The target is an ABM domain-containing protein from Alphaproteobacteria, and the binder is a nanobody.

Target sequence: MYFCLSKVEFESKKSMEVLSSYSDTLAKEKGDELGILMRYRVDISENTGIVVFIYENKKDFEKHYNESIKESIDMLKTQGHWIQLNHGDIKSFTVNNNKIKLDFIDQ

Starting design: EVQLVESGGGLVQAGGSLRLSCVASGISIIRLVVAWYRQPPGNERDWVATIVFKRIRYADSVKGRFTVSRDNAKNTLYLQMNSLEPEDTATYYCWDEINDIWGQGTLVTVSS

All structures and mutation effects here are computed predictions, not measurements. Numbering is sequential along each chain, with no antibody scheme.

The nanobody sits on a mostly helical surface. Its Val33, Thr50, Val52 and Glu97 gather around target Tyr22, while its Phe53 lies on a hydrophobic patch including target Leu19, Met75 and Leu76. Binder Arg31 and Arg57 form salt bridges with target Glu11 and Glu29, respectively. This design is the first reference, and any mutant that improves on the reference replaces it.

## Mutant 1: V52S, R57H

Binder Val52 touches target Tyr22, and Arg57 pairs with target Glu29. With both mutations applied, predicted binding goes down. No reliable pose emerges, but losing a hydrophobic contact, a salt bridge or both could be responsible.

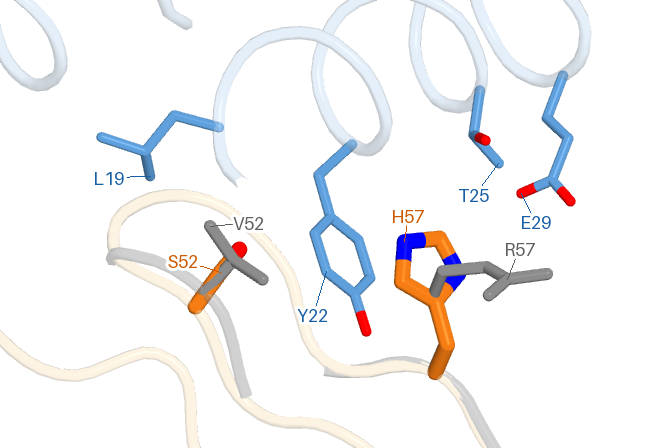
V52S and R57H overlaid on the earlier pose near target Tyr22 and Glu29, with old side chains gray, new ones orange and target residues blue. Only one of the repeated predictions is pictured each time, with dashes for its possible hydrogen bonds; some don't hold up in repeat predictions, and the text doesn't count them.

## Mutant 2: T50F, F53M, K54R, I98T

Binder Thr50 meets target Tyr22, Phe53 the hydrophobic patch, Lys54 target Glu71, and Ile98 target Ser15 and Val18. This mutant is predicted to bind worse. Its placement is uncertain, and no single mutation can be blamed.

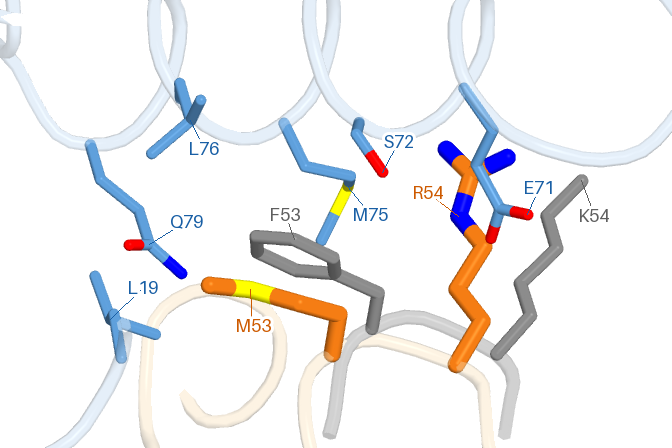
F53M and K54R overlaid on the earlier pose near target Glu71, Met75 and Leu76.

## Mutant 3: F53L, K54Q

Binder Phe53 covers the hydrophobic patch, and Lys54 rests against target Glu71. The mutant shows better predicted binding and becomes the reference. Leu53 keeps target Leu19, Met75 and Leu76, while Gln54 adds a hydrogen bond to target Ser72. A smaller hydrophobe beside a neutral amide may fit this helix more comfortably.

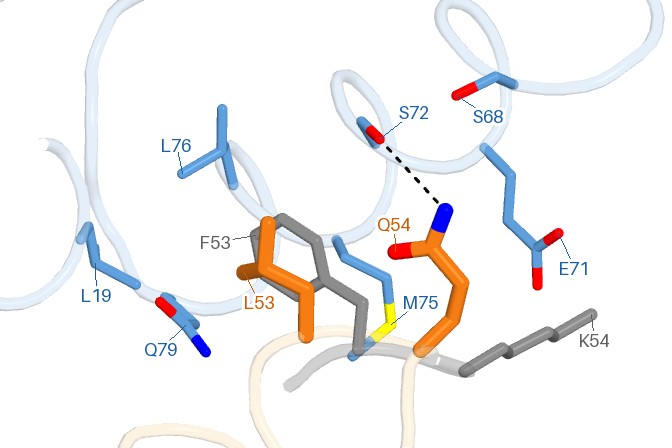
F53L and K54Q beside target Leu19, Ser72, Met75 and Leu76.

## Mutant 4: R31L, L53F, Q54K, R55Y

Binder Arg31 pairs with target Glu11, Leu53 sits on the patch, and Gln54 and Arg55 hydrogen-bond to target Ser72 and Ser68. Together, the mutations impair modelled binding. Lys54 gains a salt bridge to target Glu71 and Tyr55 keeps the Ser68 bond, but the Glu11 and Ser72 links disappear. Undoing the previous gain probably contributes.

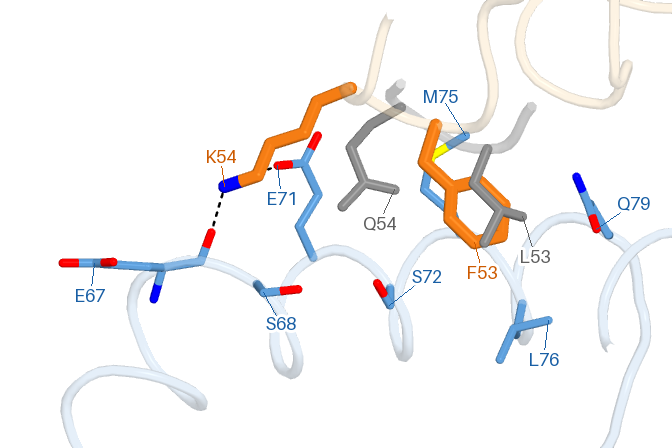
L53F and Q54K beside target Glu67, Glu71, Ser72 and Met75.

## Mutant 5: R31T, V33A

Binder Arg31 engages target Glu11 and Gln79, and Val33 lies against target Val18 and Tyr22. The pair yields a far looser binder in the prediction, with no dependable pose. Alanine may leave a hydrophobic gap, though the arginine is lost at the same time.

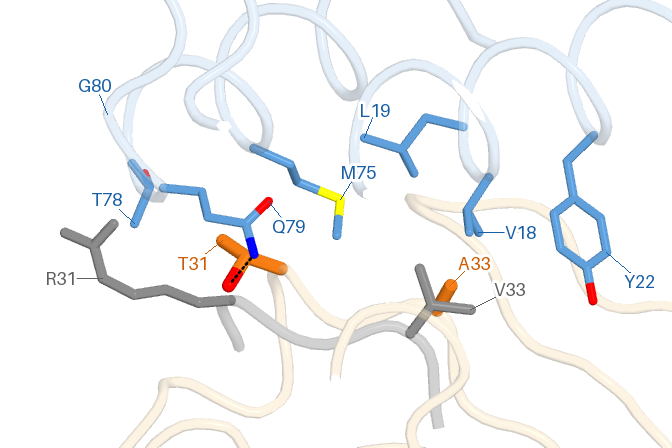
R31T and V33A with target Val18, Tyr22 and Gln79.

## Mutant 6: V52I

Binder Val52 touches target Tyr22. If it becomes isoleucine, computed binding drops. Ile52 also reaches target Leu19, but binder Val33 loses Tyr22 and Ile98 loses target Lys14. The extra carbon seems to disturb neighbouring packing.

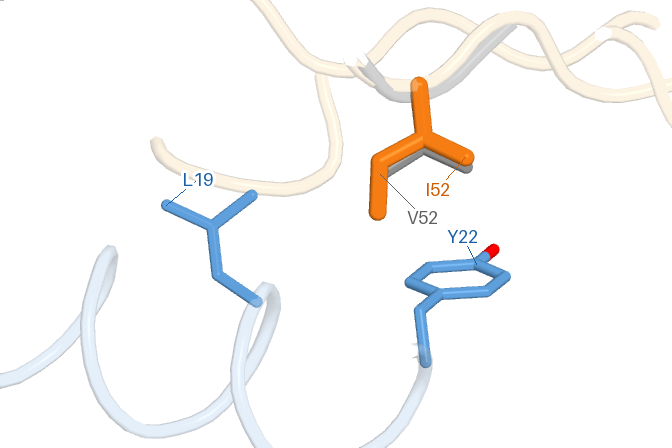
V52I beside target Leu19 and Tyr22.

## Mutant 7: I30E, L53I

Binder Ile30 contacts target Met75, Thr78 and Gln79, and Leu53 occupies the patch. This mutant is expected to bind far worse, and it cannot be placed reliably. A charge near Met75 or a beta-branched side chain on the patch could each fit poorly.

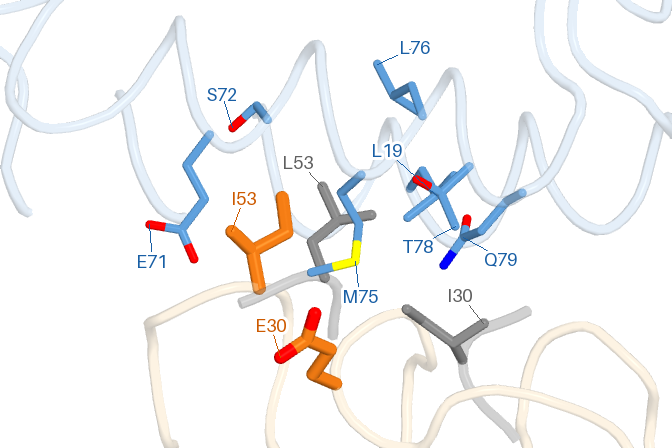
I30E and L53I with target Met75, Leu76, Thr78 and Gln79.

## Mutant 8: Q54M, R57H

Binder Gln54 hydrogen-bonds to target Ser72, and Arg57 contacts target Tyr22 and Glu29. The mutant shows much poorer predicted binding and an unsettled pose. Methionine cannot replace the amide's bonding, and mostly neutral histidine is a poor partner for glutamate. R57H appears in a second loss, though again not alone.

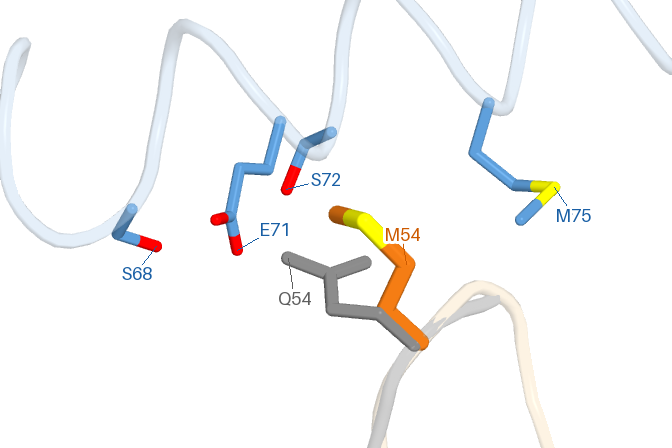
Q54M beside target Ser68, Glu71 and Ser72.

## Mutant 9: L53M, I98M

Binder Leu53 meets the patch, and Ile98 touches target Lys14, Ser15 and Val18. The two methionines sharply impair modelled binding, leaving no trustworthy contacts to inspect. Both positions stay hydrophobic, so shape or rigidity probably matters at one or both.

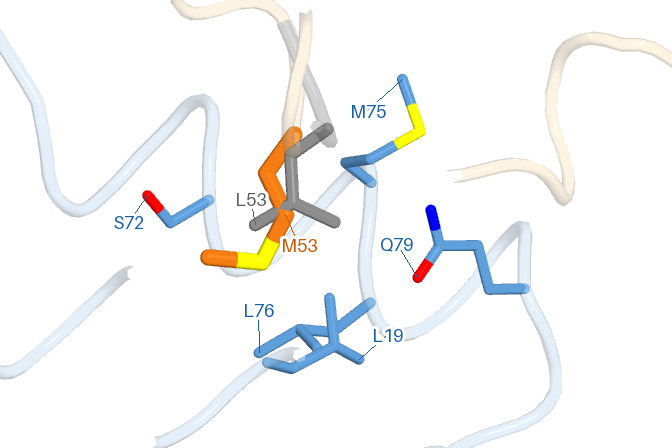
L53M beside target Leu19, Met75 and Leu76.

## Mutant 10: S28T, I29Q, R31T, R55Y

Binder Ser28 and Ile29 make no lasting contact, Arg31 engages target Glu11 and Gln79, and Arg55 meets target Leu26 and Ser68. The set yields a tighter predicted binder and is carried forward.

Tyr55 keeps the arginine's contacts and adds target Lys30. Thr28 stays clear, while Gln29 and Thr31 only graze the target. Binder Leu32 now joins the hydrophobic patch as Ile30 leaves target Met75, suggesting that CDR1 repacks. The Glu11 salt bridge is dispensable here, which casts suspicion on V33A in mutant 5.

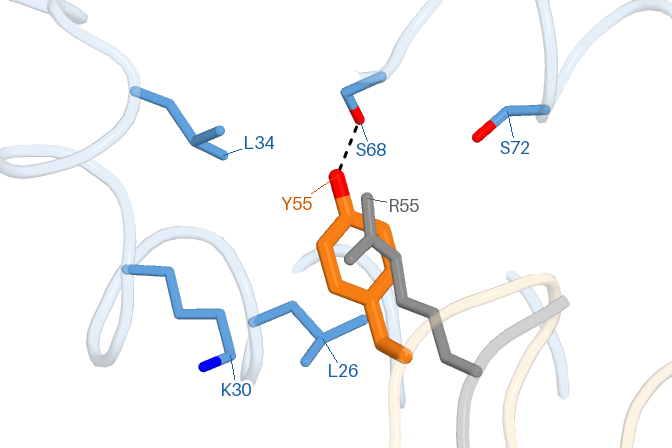
R55Y beside target Leu26, Lys30 and Ser68.

## Mutant 11: I30L

Binder Ile30 now holds target Gln79 only through a backbone hydrogen bond. With leucine there, predicted binding rises, making this the reference. The bond persists and binder Leu32 loses target Leu19, so the contacts do not explain the gain.

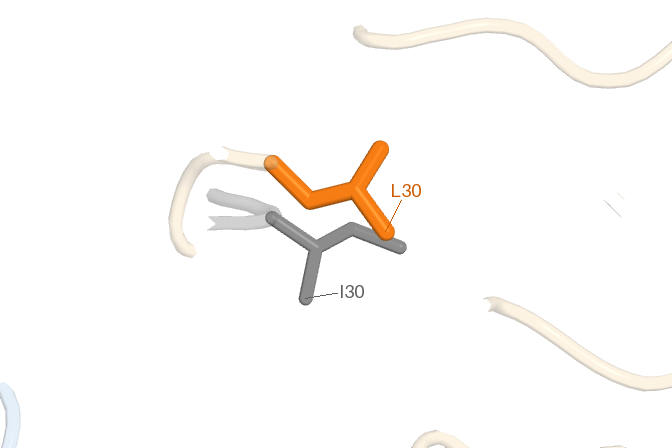
I30L, with no target residue near enough to draw.

## Mutant 12: V33I, T50R

Binder Val33 touches target Val18, Leu19 and Tyr22, and Thr50 shares that tyrosine. The mutant is predicted to bind far worse. Those contacts survive, and Arg50 even adds a hydrogen bond to Tyr22. Crowding around the ring is plausible, but the contacts show no cause.

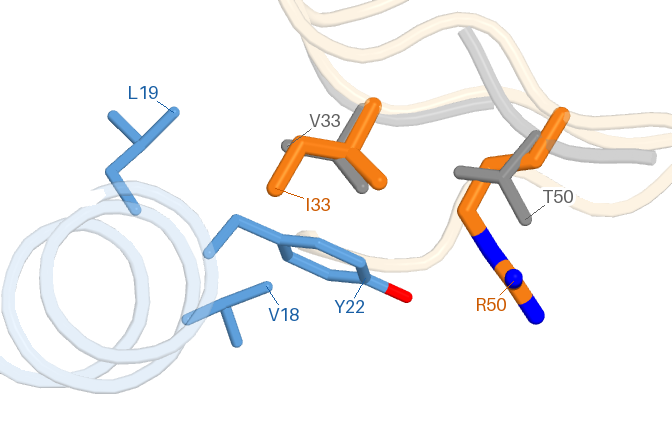
V33I and T50R with target Val18, Leu19 and Tyr22.

## Mutant 13: L30R, T50P, V52I, Y55F

Binder Leu30 bonds to target Gln79, Thr50 and Val52 flank target Tyr22, and Tyr55 meets target Leu26 and Ser68. The mutant shows much poorer computed binding, with no reliable placement. V52I is already unfavorable alone, and proline may distort the strand at position 50.

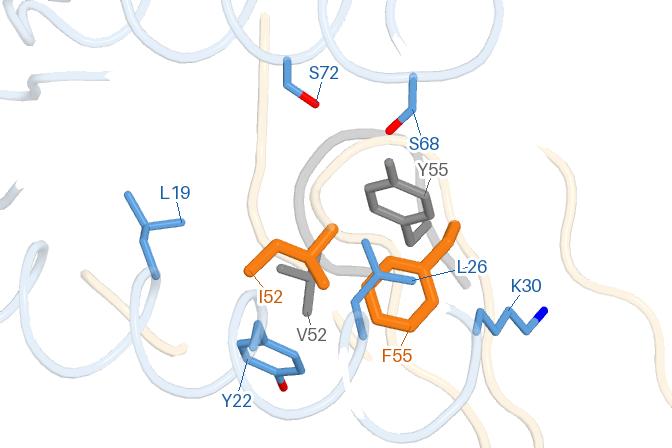
V52I and Y55F with target Tyr22, Leu26 and Ser68.

## Mutant 14: T50I

Binder Thr50 rests on target Tyr22. Isoleucine here impairs predicted binding, although it touches the same ring. Every replacement tried at this position belongs to a losing mutant, suggesting that small, polar threonine suits the space.

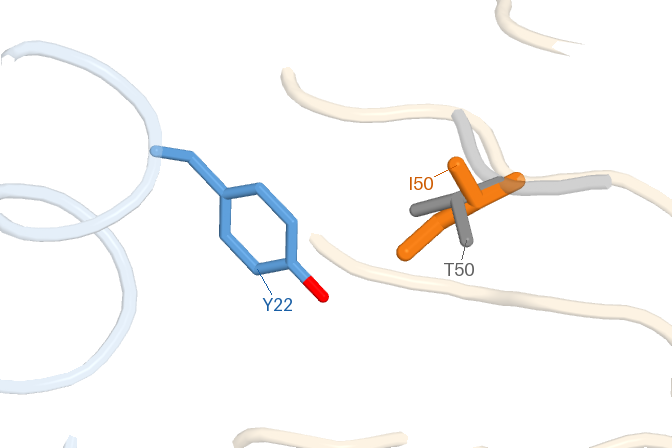
T50I beside target Tyr22.

## Mutant 15: L30A, L32V, Y55T, I98L

Binder Leu30 bonds to target Gln79, Leu32 covers target Met75 and Leu76, Tyr55 meets target Leu26 and Ser68, and Ile98 spans target Ser15, Val18 and Leu19. These mutations yield a far looser modelled binder. On the target, Leu76 slips from Val32, Ser68 from Thr55 and Leu19 from Leu98, while Ser72 loses its bond to Gln54. Several small losses probably add up.

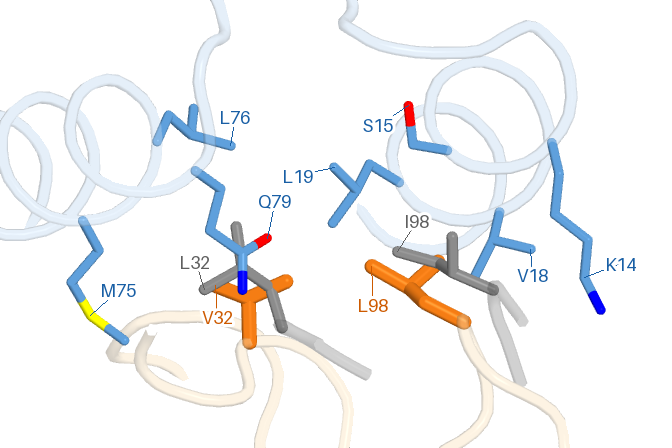
L32V and I98L with target Val18, Leu19, Met75 and Leu76.

## Mutant 16: L53F, Q54K

Binder Leu53 touches target Met75 and Leu76, and Gln54 hydrogen-bonds to target Ser72 and the Ser68 backbone. If the starting residues return, predicted binding falls steeply. Phe53 touches more of the target, and Lys54 trades the serine bonds for target Glu71 and the Glu67 backbone. As in mutant 3, the fit of the leucine and glutamine pair seems to outweigh extra bulk and charge.

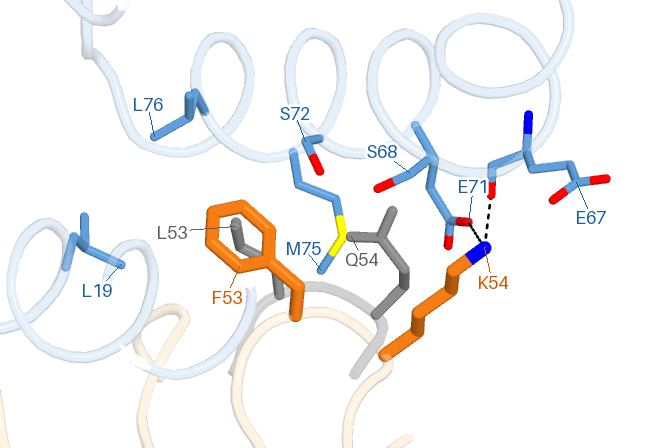
L53F and Q54K with target Leu19, Glu67, Glu71 and Met75.

## Mutant 17: Y55F, N99K

Binder Tyr55 lies on target Leu26 and hydrogen-bonds to target Ser68, while Asn99 has no stable partner. This mutant is predicted to bind better and becomes the reference. Phe55 keeps Leu26 without the hydrogen bond, and Lys99 finds no regular contact. The hydroxyl appears unnecessary, but the source of the gain is unclear.

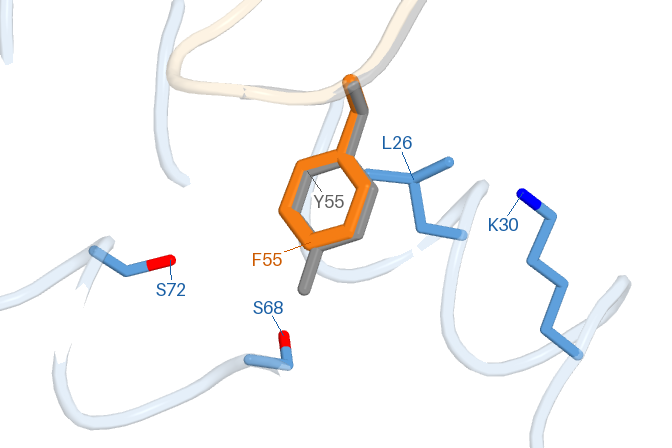
Y55F beside target Leu26 and Ser68.

## The final design

Mutant 17 is the best overall, with far better predicted binding than the start. It carries S28T, I29Q, I30L, R31T, F53L, K54Q, R55F and N99K.

Final sequence: EVQLVESGGGLVQAGGSLRLSCVASGITQLTLVVAWYRQPPGNERDWVATIVLQFIRYADSVKGRFTVSRDNAKNTLYLQMNSLEPEDTATYYCWDEIKDIWGQGTLVTVSS

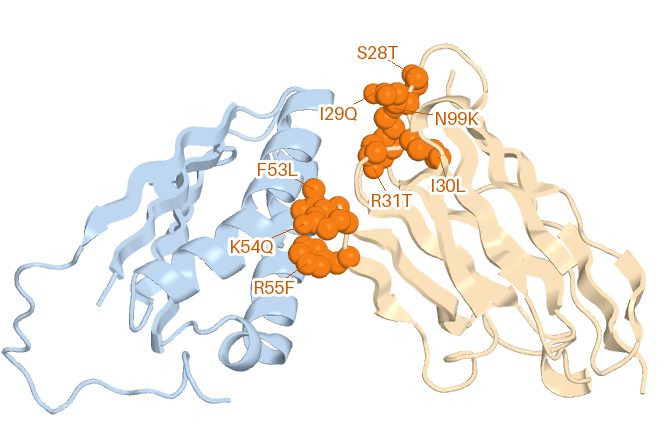
The final complex, with the target pale blue, the binder pale orange and side chains that differ from the start as orange spheres.

Around target Tyr22, the predictions favor the binder's compact Val33, Thr50 and Val52, with Arg57 reaching to target Glu29. Binder Glu97 hydrogen-bonds to Tyr22 but is never varied. Target Met75 and Leu76 suit leucines at binder positions 32 and 53, and target Val18 and Leu19 suit binder Ile98. The best designs also have a neutral amide at 54 for target Ser68 and Ser72, an aromatic ring at 55 for target Leu26, and leucine at 30, whose backbone holds target Gln79.

The predictions argue against enlarging or trimming the residues around Tyr22, shortening several hydrophobic contacts at once, or restoring phenylalanine and lysine at 53 and 54. On this surface, they appear to reward close fit more than an added salt bridge or hydrogen bond.